# Redesigning a nanobody against a 2Fe-2S iron-sulfur cluster binding domain protein

Our target today is a 2Fe-2S iron-sulfur cluster binding domain-containing protein from a Deltaproteobacteria bacterium, and the binder is a nanobody. Both chains are numbered sequentially, so the nanobody numbers do not follow an antibody scheme.

Target sequence: MPEVNPDAEFKVHLINEQEGIDLVITTFVGEPVLDAADRQGLALPYSCRNGGCTICAGKLLSGEAEMGDQYVLEPEQIAAGFRLLCCAWVTSDATIITHQNDAVS

Starting nanobody: QVQLQESGGGSVQAGGSLKLSCAASGRTISNYNMGWFRQAPGQDREFVATIYFFGGTSYADSVKGRFTISRDNAKNTGYLQMNSLKPEDTAVYYCAAGRFGRLRDEDEMDYWGQGTQVTVSS

Every structure and every effect on binding described here came from a structure prediction model; these are presumably reasonable guesses, and nothing was measured.

## Step 1: Phe100→Leu

The first mutation replaced Phe100, in the CDR3 loop, with leucine. The variant ranked lower than the starting design, which therefore remained the running best. In that design, Phe100 lay against the target's Phe28, Gly30, Glu31 and Pro32. With leucine the model could not settle on a placement, so there were no new contacts to compare. Leucine is greasy too, but it is smaller and has no aromatic ring, and a likely reason for the predicted loss is that it covered this patch less well.

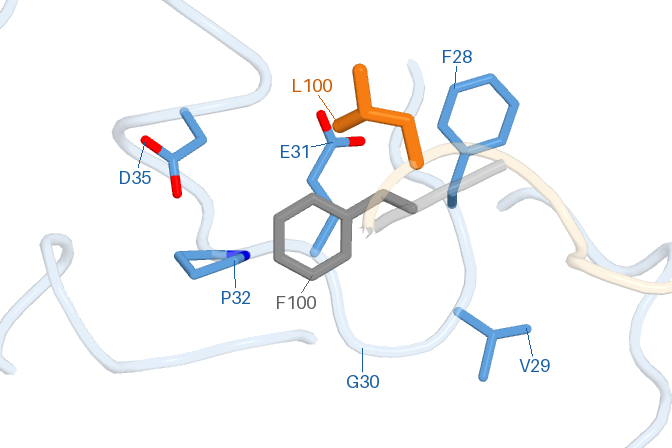
Close-up of Phe100→Leu laid onto the earlier design's pose, with the old side chain in gray, the new one in orange and target residues including Phe28, Gly30, Glu31 and Pro32 in blue. The close-ups each come from a single predicted structure, whose polar contacts are dashed; the text follows the consensus of the predictions, so the two can differ.

## Step 2: Leu103→Val

Still in CDR3, the next mutation trimmed Leu103 to valine. This one ranked higher, a plain predicted gain, and it became the running best. The old leucine only grazed the target's Pro6, whereas the valine rested properly against it. Nearby, the binder's Arg104 picked up a salt bridge with the target's Asp7, while Phe54 gave up its contact with Gly30. The new pairing of opposite charges may have contributed more than the small change in greasy contact, though the two arrived together and cannot be separated.

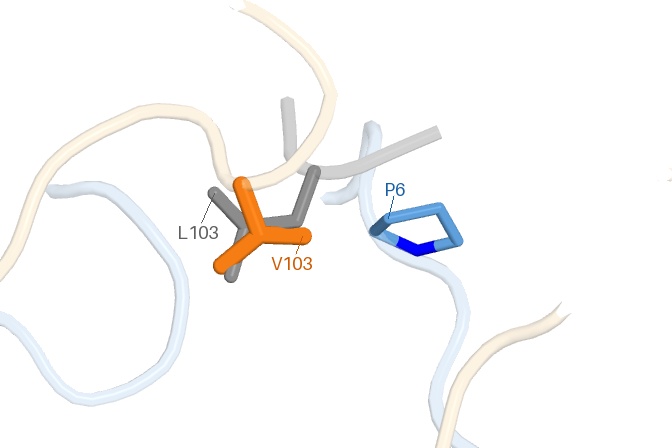
Close-up of Leu103→Val beside the target's Pro6.

## Step 3: Phe100→Glu

We returned to position 100, this time with a glutamate in place of the phenylalanine. Predicted binding was far weaker, and the mutation was dropped. In the running best, Phe100 sat against the target's Glu31, Pro32 and Asp35. The glutamate variant had no dependable pose. Two of those three neighbors are acidic, so a negatively charged side chain would probably be repelled there, in addition to losing the aromatic surface.

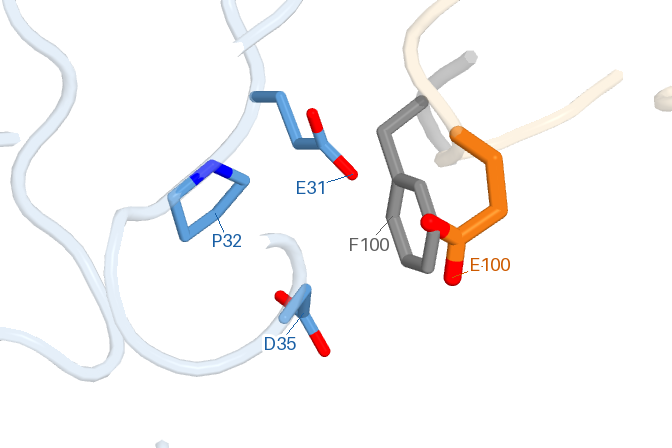
Close-up of Phe100→Glu laid onto the earlier design's pose, with the target's Glu31, Pro32 and Asp35.

## Step 4: Tyr52→Leu

Now to the CDR2 loop, where Tyr52 became leucine. Computed binding went down sharply, so the running best did not change. The tyrosine had been packed against the target's Val4 and Val29, two greasy side chains. Leucine is greasy as well, yet the model lost confidence in how the complex fits together. That suggests that hydrophobic character alone was not enough here, and that the broad aromatic ring mattered.

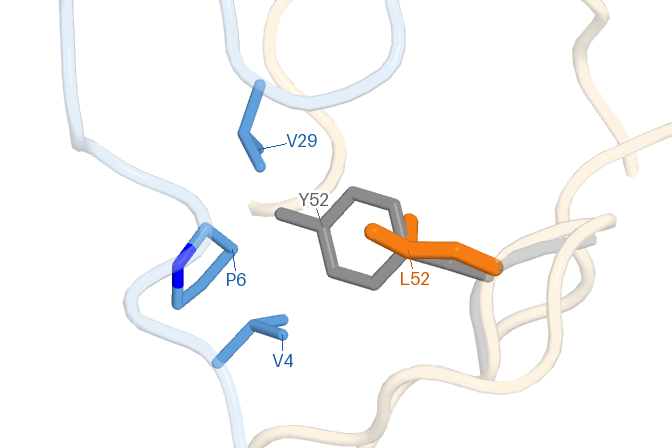
Close-up of Tyr52→Leu near the target's Val4, Pro6 and Val29.

## Step 5: Ser58→Asp

Also in CDR2, Ser58 was exchanged for aspartate. The variant ranked far lower and was set aside. The serine side chain had made a hydrogen bond to the backbone of the target's Val4 and had touched Pro6. Aspartate can hydrogen bond too, but no trustworthy pose came back. It also brings a negative charge to a neighborhood that includes the target's Glu3 and Asp7, and that is a plausible source of the trouble.

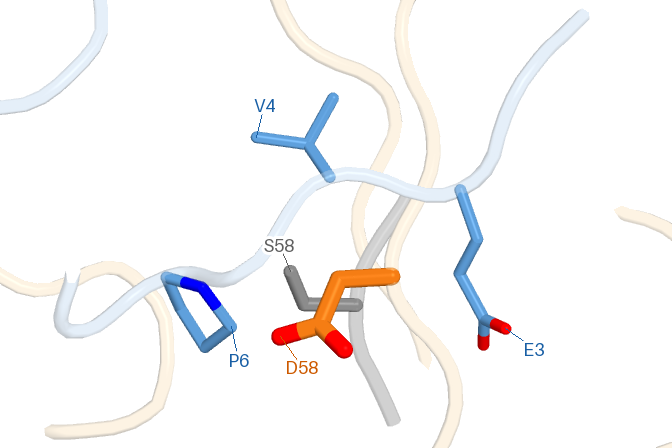
Close-up of Ser58→Asp near the target's Glu3, Val4 and Pro6.

## Step 6: Ser58→Leu

At the same position, leucine was tried next. This mutation was expected to reduce affinity greatly, and the running best kept its serine. The small polar side chain, with its hydrogen bond to Val4 and its contact with Pro6, had given way to a larger, purely greasy one, and again the placement was uncertain. Leucine carries no charge, so charge cannot be the problem this time. Its size is the likelier one.

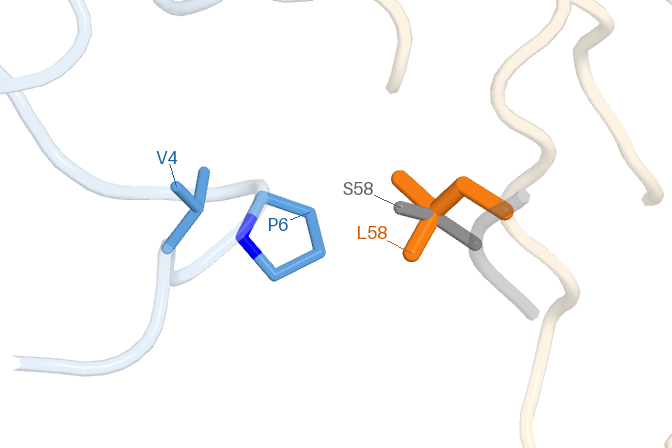
Close-up of Ser58→Leu near the target's Val4 and Pro6.

## Step 7: Tyr52→Gly

Back at position 52, glycine took the tyrosine's place. The predicted loss was large, and the mutation was not kept. Glycine has no side chain beyond a hydrogen, so nothing remained to cover the target's Val4 and Val29, and the predicted complex lost its definition. The simplest inference is that this position needs a substantial side chain.

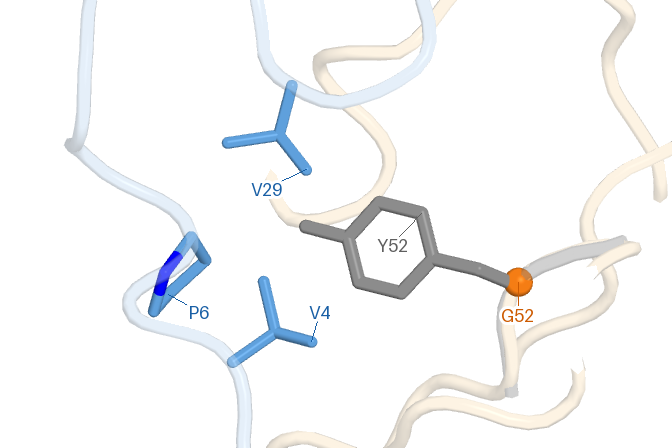
Close-up of Tyr52→Gly laid onto the earlier design's pose, with the target's Val4, Pro6 and Val29.

## Step 8: Ser58→Met

Methionine, long and flexible, was the next replacement for Ser58. It ranked far lower than the running best, which stayed in place. The hydrogen bond to the Val4 backbone and the contact with Pro6 were the interactions at stake, and the model offered no reliable picture of what replaced them. Like leucine, methionine is uncharged but much larger than serine, which fits the idea of a tight spot beside Pro6.

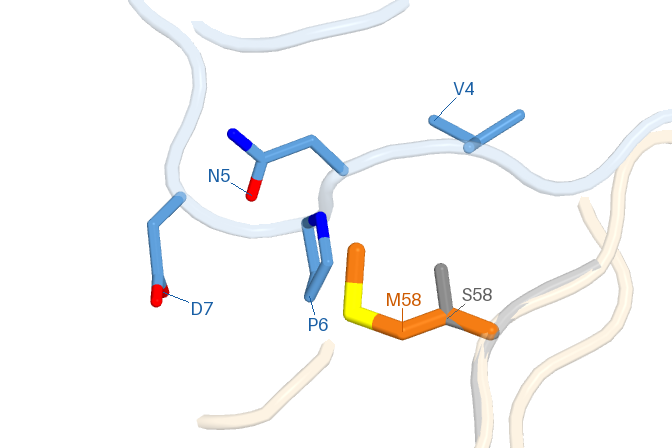
Close-up of Ser58→Met laid onto the earlier design's pose, with the target's Val4, Asn5, Pro6 and Asp7.

## Step 9: Tyr52→Phe

This mutation was the gentlest one possible at position 52: phenylalanine keeps tyrosine's ring and loses only its hydroxyl. Even so, it ranked lower, and the tyrosine stayed. The drop was plain, but not as large as with leucine or glycine. The phenylalanine held on to Val4 and Val29 and even added Pro6. Meanwhile, the neighboring Ser58 lost its hydrogen bond to the backbone of Val4. That loss might be part of the story, but the contacts do not settle it. What we can say is that the ring seems to preserve much of the pose, and the hydroxyl still appears to be worth having.

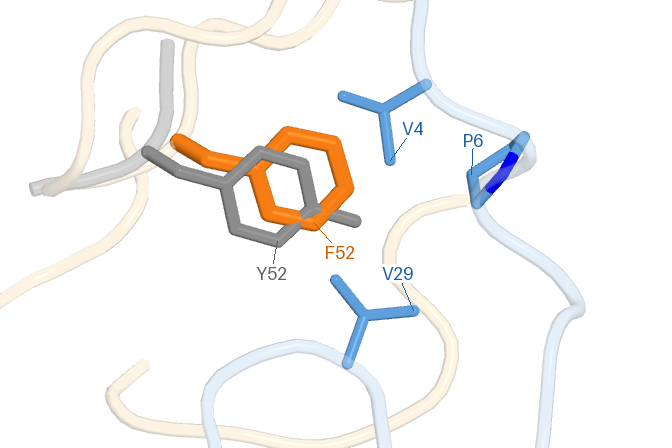
Close-up of Tyr52→Phe near the target's Val4, Pro6 and Val29.

## Step 10: Ser58→Ala

Here Ser58 was cut down to alanine. Predicted binding was far stronger, and this variant became the running best. Alanine kept the contact with the target's Pro6 but cannot make the side-chain hydrogen bond to the Val4 backbone. That bond was evidently dispensable in the model, which also makes its loss a weaker explanation for the previous step. A small, uncharged, nonpolar group probably suits the surface of Pro6, without the bulk of leucine or methionine.

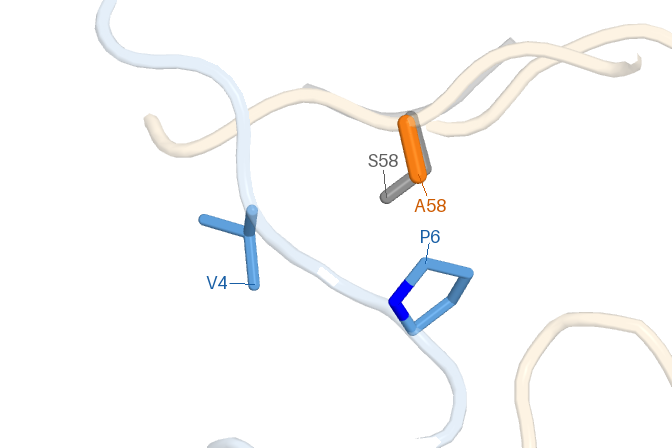
Close-up of Ser58→Ala near the target's Val4 and Pro6.

## Step 11: Phe100→Gly

Position 100 came up again, with glycine replacing phenylalanine. The variant ranked lower and was not carried forward. Phe100 had been touching the target's Glu31 and Asp35; the glycine made no lasting contact. The adjacent Arg99 moved in, forming a salt bridge with Asp35 and a side-chain hydrogen bond to the backbone of Cys86. On paper that looks like a generous exchange, yet the prediction still fell, which suggests that the new polar contacts did not make up for the missing aromatic side chain.

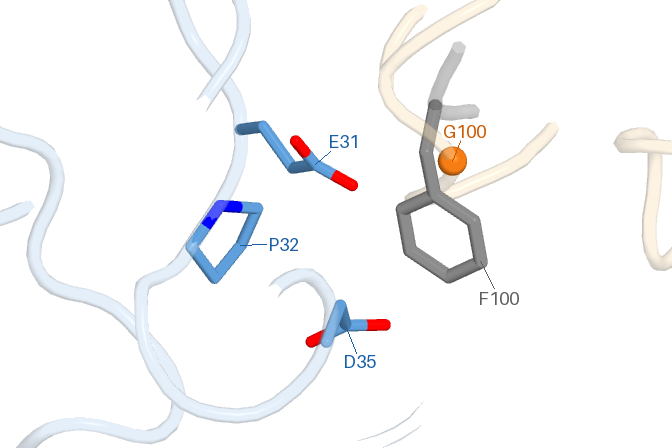
Close-up of Phe100→Gly near the target's Glu31, Pro32 and Asp35.

## Step 12: Phe53→Trp

In CDR2, Phe53 was enlarged to tryptophan. Computed binding went down, and the phenylalanine was retained. It had packed against the target's Gly30 and Trp89. The tryptophan still met Trp89, added Pro32, and made a side-chain hydrogen bond to the backbone of Gly30, while Arg99 gained a salt bridge with Asp35. Nothing in this list of contacts explains the lower rank. Perhaps the larger ring system fitted less comfortably, but that is only a guess.

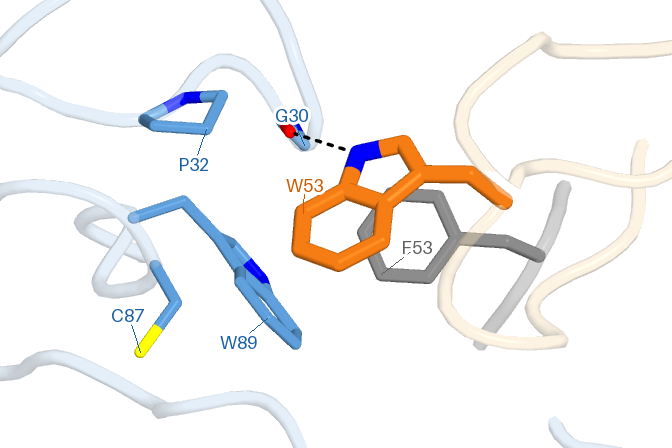
Close-up of Phe53→Trp near the target's Gly30, Pro32, Cys87 and Trp89.

## Step 13: Gly55→Trp

Two residues along, Gly55 was also changed to tryptophan, the largest side chain in place of the smallest. It ranked far lower, so the glycine remained. Gly55 had merely brushed the target's Met1 and Pro2, while the tryptophan packed firmly on Met1. An extra greasy contact therefore came with a large predicted loss. The contacts give no direct cause, though so much added bulk may have disturbed the loop around it.

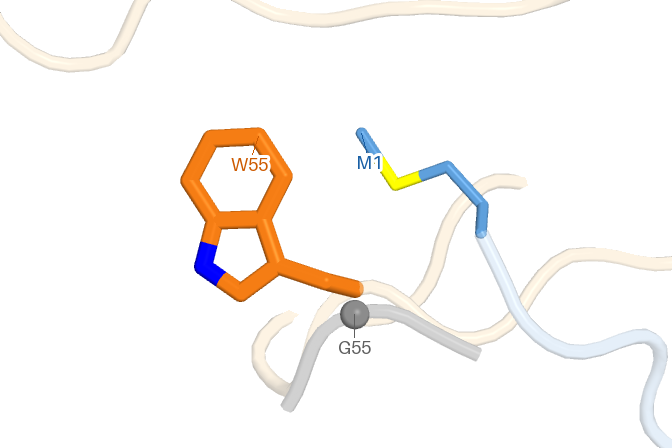
Close-up of Gly55→Trp beside the target's Met1.

## Step 14: Tyr52→Met

Methionine was then tried in place of Tyr52. The mutation was expected to reduce affinity strongly, and it was discarded. The tyrosine's contacts with the target's Val4 and Val29 were again replaced by an arrangement the model could not pin down. Methionine is greasy and fairly large, but not aromatic, so the result agrees with the one for leucine.

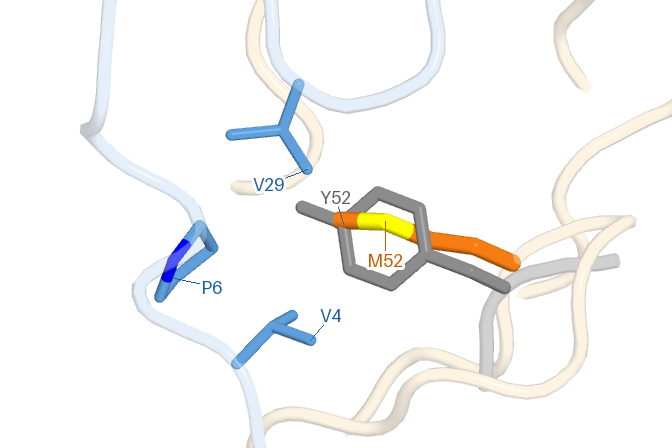
Close-up of Tyr52→Met near the target's Val4, Pro6 and Val29.

## Step 15: Val103→Phe

At position 103, where valine had been installed earlier, phenylalanine was tested. Predicted binding was much weaker, and valine kept its place. In the running best, the valine only skimmed the target's Pro6, so there was little contact to lose. The phenylalanine left the pose unresolved. A large ring was probably too much for a position where a modest side chain had been doing well.

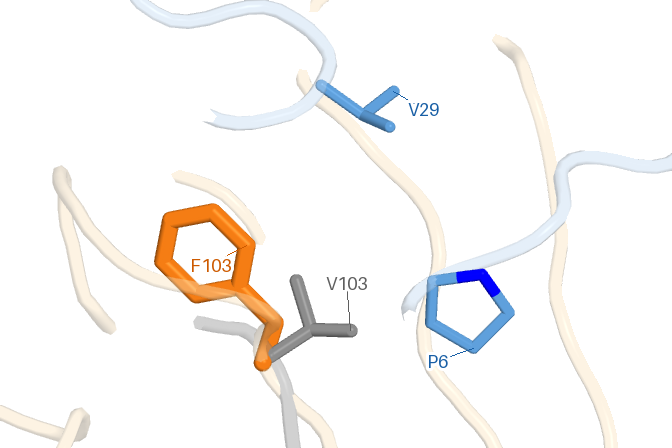
Close-up of Val103→Phe near the target's Pro6 and Val29.

## Step 16: Gly101→Pro

In CDR3, Gly101 was replaced with proline. The variant ranked higher, a plain gain, and it took over as the running best. Gly101 had hardly met the target's Phe28, while the proline packed against both Phe28 and Glu31. Next to it, Phe100 gained Phe28 and let go of Asp35, and in CDR2 Phe54 lost its touch on Val4. Added nonpolar surface against Phe28 is a reasonable explanation. Proline is also more rigid than glycine, which may have steadied the loop.

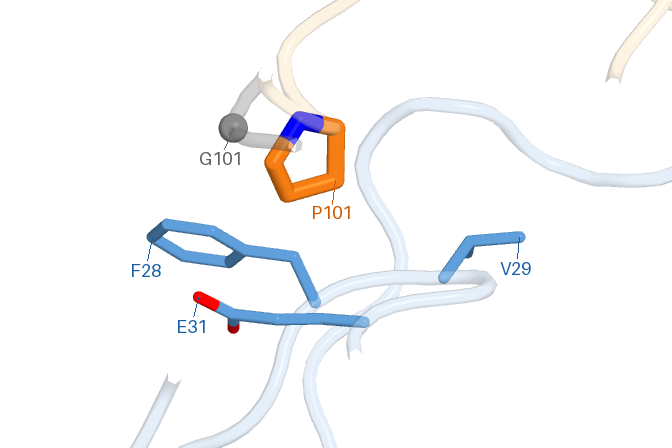
Close-up of Gly101→Pro near the target's Phe28, Val29 and Glu31.

## The design we ended with

The overall best was the variant from step 16, carrying Leu103→Val, Ser58→Ala and Gly101→Pro. It ranked far higher than the starting design, and its interface was predicted with confidence.

Final nanobody: QVQLQESGGGSVQAGGSLKLSCAASGRTISNYNMGWFRQAPGQDREFVATIYFFGGTAYADSVKGRFTISRDNAKNTGYLQMNSLKPEDTAVYYCAAGRFPRVRDEDEMDYWGQGTQVTVSS

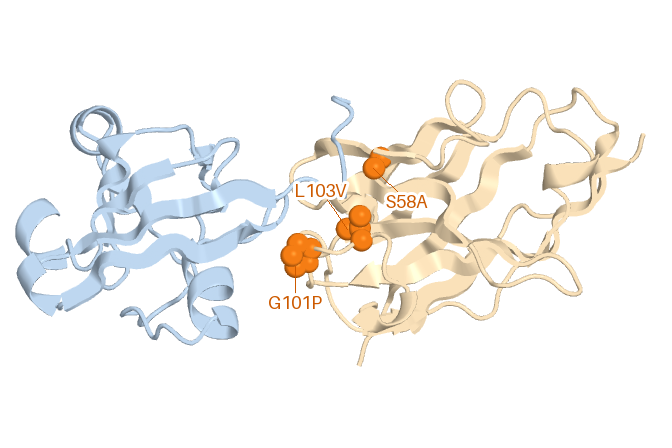
The whole final complex, with the target in pale blue, the binder in pale orange and the side chains that differ from the start as orange spheres.

## What this target wants from a binder

The predictions favor a greasy, largely aromatic center flanked by positive charges. At position 52, facing the target's Val4 and Val29, they favor tyrosine: phenylalanine came closest, while leucine, methionine and glycine all fell far behind. Position 100, near Phe28 and Glu31, also favors its aromatic side chain, since leucine and glycine ranked lower and glutamate much lower. Phe53, against Gly30 and Trp89, was preferred to tryptophan.

Beside Pro6, small is better. Position 58 favored alanine over serine, and either over aspartate, leucine or methionine. Position 103 favored valine over both leucine and phenylalanine. Gly55 is best left without bulk, judging by the one replacement tried, and proline at 101 is favored for its contact with Phe28.

The target's acidic residues invite basic partners. In the final model, Lys64 pairs with Glu3, Arg102 with Glu9 and Arg104 with Asp7, while Thr57 joins the backbones of Pro2 and Val4 through its own. None of these four was mutated, nor was Phe54, which packs on Val29, Gly30 and Trp89, so their importance is inferred from contacts alone. The predictions advise against acidic side chains at 58 and 100, and against judging a mutation by its contacts alone: several variants gained contacts and still ranked lower.